The target was a lipoyl-binding domain-containing protein from Planctomycetota.

Target sequence: MNNVPHTAAPPVDDRAVLRLVSADEQATVATVPGTDYALRFAPSPDPSSLVESIGRRVTGRIEGRALRLHRASAGGRFIEPADGHPRIVQGTVAAIDGVANRVLLRAVVPMWLTVHEGQSATAFKVGDMLNCYVESGMAFVRCE

Starting minibinder: QDESDFEELDMLYEEFKAALSYEDENGNLQLPSASSAPENSSISEDEYQQFMQRMYAFLDELEQ

Co-folded model of the target and the binder:
């Protein structure tokens, strides 16, 4: 069972470049270069593998579960809170994966959001501006 | 039941955030991030933080 080789590559880049601040049993913390964002992610399954990258840029995919997605009434790309674990994210849909029931949202950084079973990813379209309530345990999965 | 609760939450959030909206140079309404809220918004920073803390608490409860 392997999500990466089964899932077709998205038509757009789904990777985020972050600056790693810390990685321990409690969390992975990284900043978004050029912004005031300091995002707190779920702990890595192997935090010791990240220690040598602390203070450096890392590339990976951000993944989370949406409690609710809805079309936003106004524009803007943001993550709330800007300092902490993301709870509300807004951005544009860059890709839809109907098989995995997830959307690629271009917020401040791209992120895959698995859609709660009460909604369907295919109810949305590429280009939609969405505001999303997300579960607290978003993950950063390094590409290496 | 859950759908109507979420629709109410969506509307409450959007109405609250609309008070913070501003027009960009093209005339399009934008919502600020917490770090870039406009100075001339119609709500105070304390009101913003209170609302967002209520939102986070509600989301924590939904997530369980």

All structures and binding outcomes described here were computed, and none was measured.

The first mutant, Q1M with L62I, was predicted to bind better than the starting design and became the running best. Neither Gln1, at the binder's N terminus, nor Leu62, in helix 2, had held a steady target contact. Met1 also stayed free, and Ile62 only grazed target Leu67, so the contacts did not explain the gain.

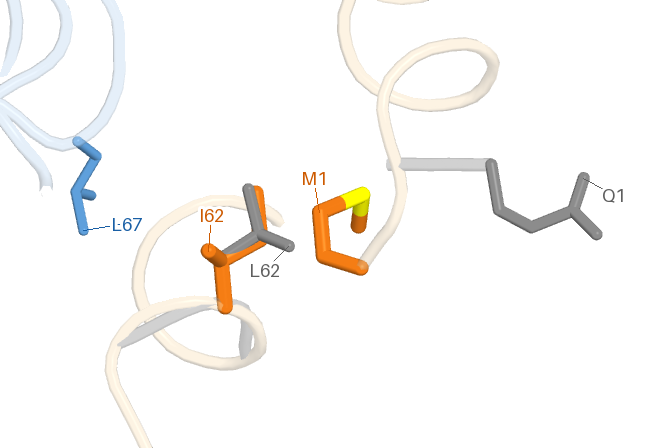
L62I and Q1M with target Leu67, showing old side chains in gray, new ones in orange and target residues in blue. These views use one predicted model apiece and draw its polar contacts as dashes; only those that persist from model to model count as bonds in the text.

Against the target, the K17E and S35K mutant was predicted to perform worse than the running best. In binder helix 1, Lys17 had formed a salt bridge with target Glu80, whereas Glu17 hydrogen-bonded to target Ser73. Loop residue Ser35 had only brushed target Ala82, while Lys35 paired with target Asp36 and leaned on Tyr37. The pose shifted, and binder Glu3 lost its salt bridge to target Arg68. The new contacts apparently did not repay the losses.

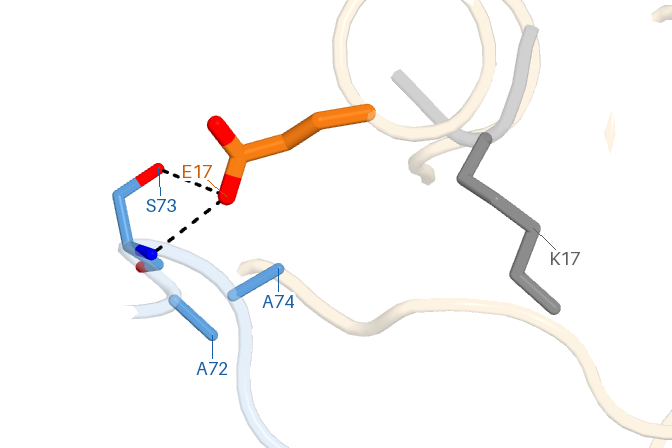
K17E with target Ala72, Ser73 and Ala74, the old binder laid onto the new pose.

With F16Y and A19L, predicted affinity was far lower than that of the running best. Neither helix 1 position had steadily touched the target. Tyr16 now lay against target Phe78 and Ile88, while Leu19 remained free. The binder shifted again, separating its Phe6 from target Tyr133 and its Glu3 from target Arg68. Either mutation could have been responsible.

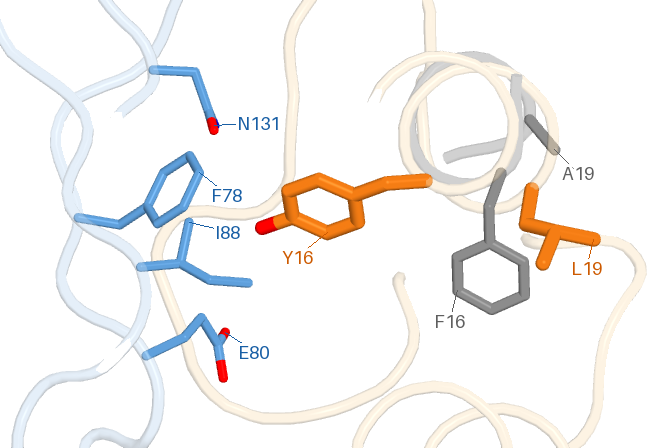
F16Y and A19L with target Phe78, Glu80, Ile88 and Asn131.

Mutant F6L behaved in the model as a severely compromised binder. Phe6, in helix 1, had rested against target Arg68 and Tyr133, and with leucine there the binder could not be placed reliably. An aromatic ring offers a broad, flat face to arginine and tyrosine, which the smaller, branched leucine probably could not reproduce.

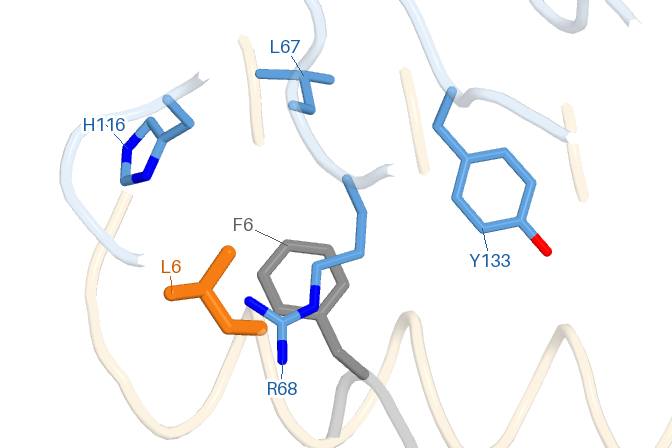
F6L with target Leu67, Arg68, His116 and Tyr133.

The F6L, Y13M and A34S mutant was computed to perform far worse than the running best. It gave no trustworthy pose. Besides Phe6, it replaced binder Tyr13, which had hydrogen-bonded to target Glu80 and contacted Ile88 and Asn131, and binder Ala34, a loop residue against target Glu80. F6L alone had already caused a large loss, so little could be inferred about the other mutations.

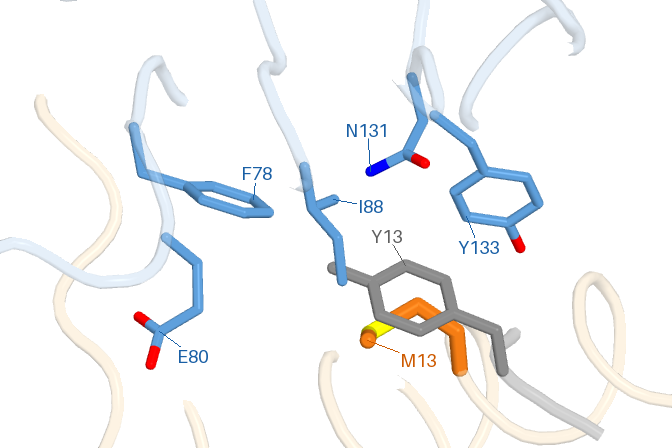
Y13M with target Phe78, Glu80, Ile88, Asn131 and Tyr133.

For K17E alone, modelled affinity was lower than that of the running best. The binder again traded its salt bridge with target Glu80 for hydrogen bonds, here to target Ser73 and the backbone of Ala74. In the shifted pose, binder Leu9 reached target Arg68, but binder Glu3 lost it. Reversing the charge beside an acidic target residue may have driven this rearrangement, which was unfavorable in this background.

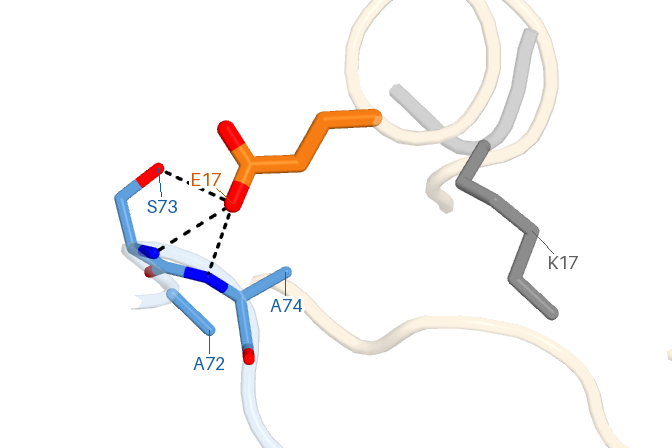
K17E with target Ala72, Ser73 and Ala74, the old binder superposed on the new pose.

Mutant F6M, L9I and Q30N was predicted to be a much poorer binder than the running best. Phe6 and Leu9 in helix 1 had both touched target Tyr133, and Gln30, in a binder strand, had lain over target Gly75 and hydrogen-bonded to the Gly76 backbone. No dependable pose emerged. Losing the Phe6 ring was a plausible cause, given F6L, but was not isolated here.

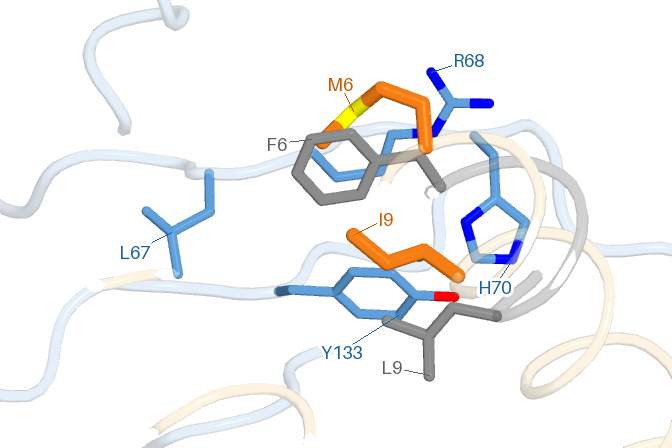
F6M and L9I with target Leu67, Arg68, His70 and Tyr133, the mutant laid onto the earlier design's pose.

Y13M with S35K performed far worse than the running best in the prediction. Binder Met13 touched target Asn131 and Tyr133 but lacked the tyrosine's hydrogen bond to target Glu80 and its contact with Ile88. Binder Lys35 scarcely reached target Asp36. The binder also lost its Lys17 salt bridge and the backbone pairing of its Leu29 with target Gly75, suggesting a disturbance beyond the mutated sites.

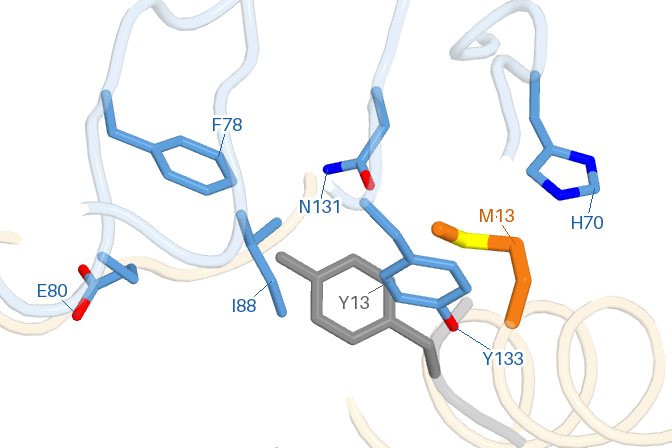
Y13M with target His70, Phe78, Glu80, Ile88, Asn131 and Tyr133.

With K17E, L20F and A34S together, predicted affinity was higher, and this mutant became the running best. Binder Glu17 again left target Glu80 for Ser73. This time binder Ser34 hydrogen-bonded to that glutamate through both side chain and backbone, where alanine had only rested against it. Position 20 in helix 1 had no steady target contact before or after. Binder Met1, Phe6 and Leu9 gained target Leu67, His116 and Arg68, respectively. Since K17E alone had been unfavorable, Ser34 may have compensated by giving target Glu80 a new partner, although an indirect effect of binder Phe20 could not be excluded.

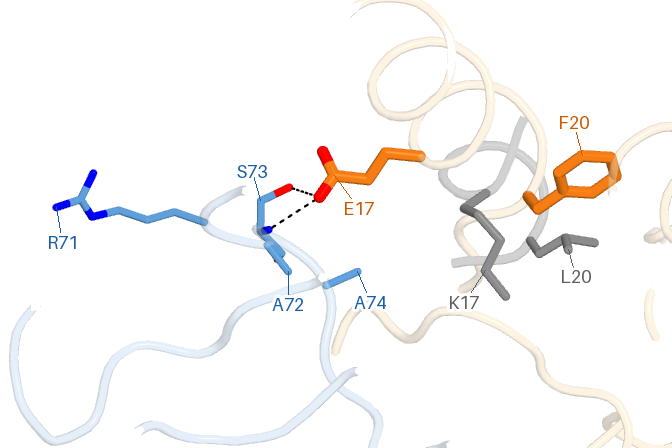
K17E and L20F with target Arg71, Ala72, Ser73 and Ala74, the old binder laid onto the new pose.

Mutant L9R and L29F behaved in the model as a badly compromised binder. Binder Leu9 had lain against target Arg68 and Tyr133, while strand residue Leu29 had touched target Ala74 and paired with the Gly75 backbone. The new complex could not be modelled with confidence. A positive charge beside target Arg68 was the likelier problem, though the mutations were not separated.

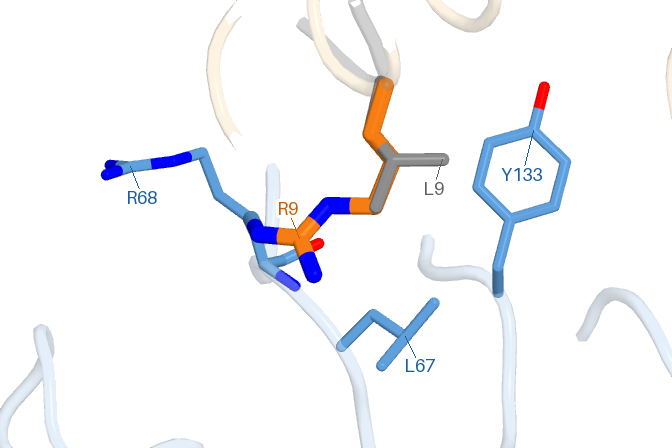
L9R with target Leu67, Arg68 and Tyr133.

Against the target, Y13M with S33N was expected to perform far worse than the running best. Binder Tyr13 by now sat among target His70, Ala72, Asn131 and Tyr133, and methionine retained all but Ala72. In the binder loop, Ser33 had touched target Phe78, whereas Asn33 made a backbone hydrogen bond to target Tyr37. Binder Ser34 released target Glu80, and binder Ser35 took it up. Both the missing ring and the rearranged loop may have contributed.

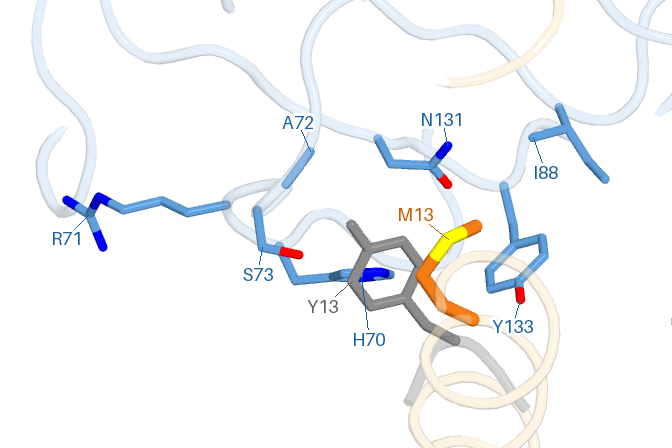
Y13M with target His70, Ala72, Ile88, Asn131 and Tyr133.

The computed affinity of the F6M, E17Q and L29F mutant was lower than that of the running best. Binder Met6 kept target Arg68 but lost His116, which binder Met1 picked up. Binder Gln17 still hydrogen-bonded to the side chain of target Ser73, but no longer to its backbone. Binder Phe29 preserved the leucine's contacts, so the sparser interactions at positions 6 and 17 seemed the more probable cause.

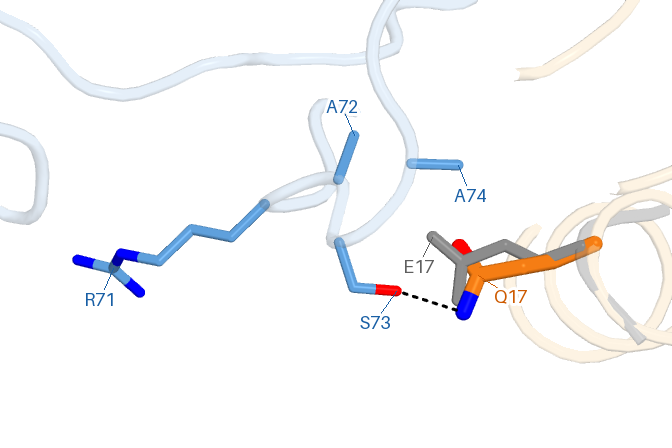
E17Q with target Arg71, Ala72, Ser73 and Ala74.

Mutant L12W, L59D and E63F was predicted to be a weaker binder than the running best. In helix 1, Leu12 had grazed target Tyr133, and Trp12 reached target Ile88. In helix 2, Leu59 had covered target Arg87 and Tyr133; Asp59 made polar bonds to both but brought a negative charge close to target Glu135. Binder Phe63 gave up the glutamate's bonds to target Arg87 and Ser136 for a patch around target Phe41 and His85. Charge repulsion and the lost bonds may have outweighed the added packing.

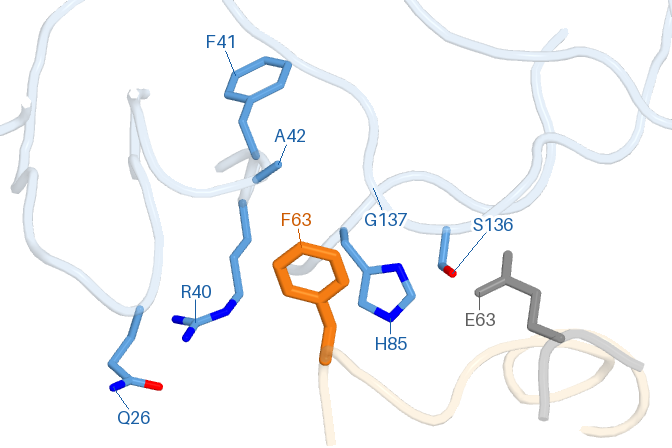
E63F with target Arg40, Phe41, Ala42, His85, Ser136 and Gly137, the old binder laid onto the new pose.

M55T performed better in the prediction and became the running best. Met55, in binder helix 2, had contacted target Ile88 and Tyr133, while Thr55 kept only Tyr133. The contacts alone did not explain the improvement. A shorter, less flexible side chain may simply have fitted the space more easily.

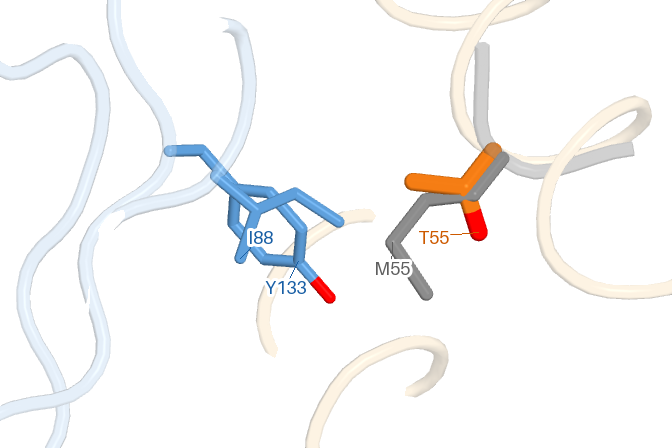
M55T with target Ile88 and Tyr133.

With F16R and E63K, expected affinity fell far below that of the running best. Binder Phe16 had only skimmed target Phe78 and Asn131, whereas Arg16 lay against that phenylalanine and formed a salt bridge with target Glu80. Binder Lys63, however, lost the salt bridge to target Arg87 and the hydrogen bonds to Ser136, keeping only a faint touch on target Glu135 and Ser136. Reversing the charge beside the target arginine probably cost more than any gain at binder position 16.

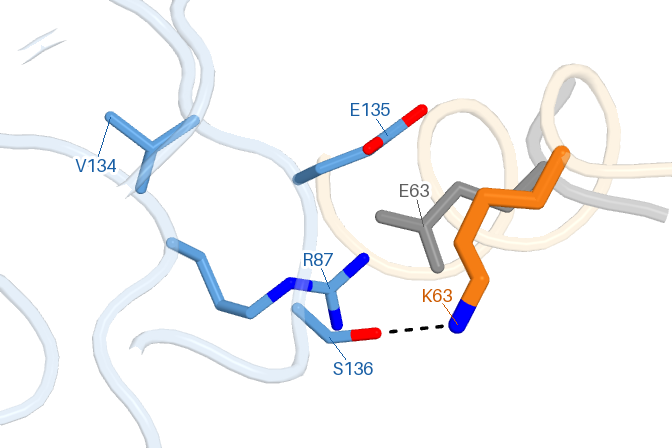
E63K with target Arg87, Val134, Glu135 and Ser136.

Mutant Y13M, F16Y and S35K was modelled as a greatly compromised binder. Binder Met13 gained target Cys132 but lost Ala72 and the backbone hydrogen bond to Tyr133. Binder Tyr16 settled on target Phe78, and Lys35 exchanged the serine's hydrogen bond to target Tyr37 for a salt bridge with Asp36. Elsewhere, binder Tyr48 lost its hydrogen bond to target Glu80. The recurring Y13M was the main suspect.

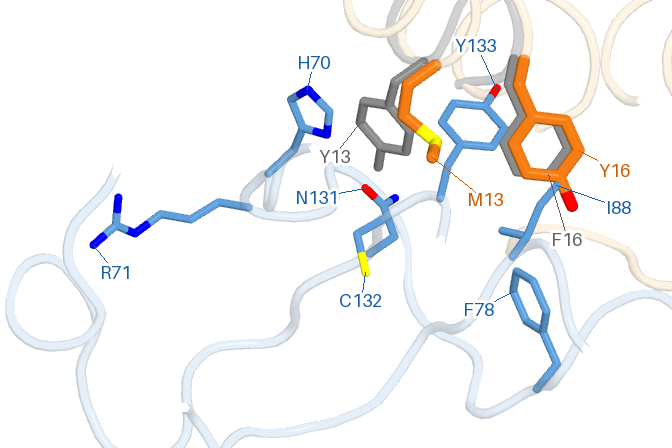
Y13M and F16Y with target His70, Phe78, Asn131, Cys132 and Tyr133.

The L9K and L59Q mutant was predicted to perform far worse than the running best. The two leucines, one on each binder helix, had both touched target Tyr133, with Leu9 also against target Arg68 and Leu59 against target Arg87. No reliable pose remained. Together with the mutants containing L9R and L59D, this suggested that the surface around target Tyr133 preferred nonpolar partners.

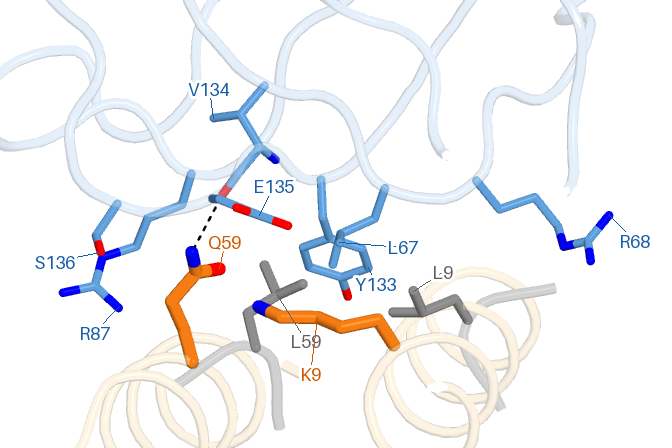
L59Q and L9K with target Leu67, Arg68, Arg87, Tyr133 and Glu135.

For Y13M alone, predicted affinity was far lower than that of the running best. Binder Met13 touched target Asn131, Cys132 and Tyr133, but lost His70, Ala72 and the backbone hydrogen bond to Tyr133. Binder Leu9 also left target Arg68, and binder Ser34 left target Glu80. This mutation was therefore sufficient for a large loss. The contacts that broke varied among the Y13M mutants, which suggested that the tyrosine's rigid bulk helped seat the interface as a whole.

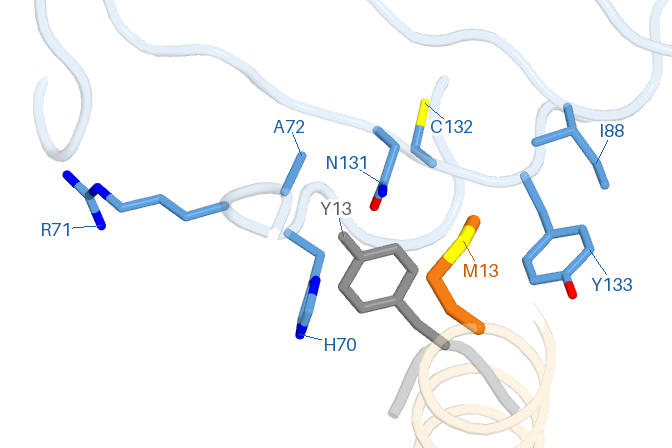
Y13M with target His70, Ala72, Asn131, Cys132 and Tyr133.

The best design overall carried Q1M, K17E, L20F, A34S, M55T and L62I. It was predicted to bind far better than the starting design, with a confidently modelled interface.

Final sequence: MDESDFEELDMLYEEFEAAFSYEDENGNLQLPSSSSAPENSSISEDEYQQFMQRTYAFLDEIEQ

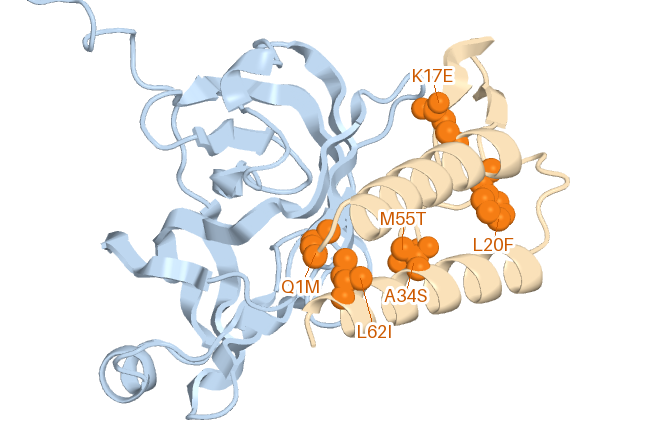
The whole final complex, with the target in pale blue, the binder in pale orange and the side chains that differ from the start as orange spheres.

The predictions favored aromatic side chains on binder helix 1, with Phe6 against target Arg68 and His116, and Tyr13 among target His70, Ala72, Asn131 and Tyr133. Single mutations supported both, as well as threonine over methionine at binder position 55. Combined mutants pointed to nonpolar side chains at binder positions 9 and 59, against target Tyr133. The best design also kept acidic partners for the target's arginines, with binder Asp10 at target Arg68 and binder Asp60 and Glu63 at target Arg87, and paired the backbones of binder Leu29 and Leu31 with target Gly75. Binder Glu17, bonded to target Ser73, was favored only alongside binder Phe20 and Ser34, whose small hydroxyl side chain joined binder Tyr48 in holding target Glu80.

The predictions disfavored removing the rings at binder positions 6 and 13 and, less directly, placing charged or polar residues at 9 and 59 or giving up the acid at 63. Mutants that enlarged binder position 16 or put lysine at 35 also fared worse, and their new contacts never made up for what was lost elsewhere.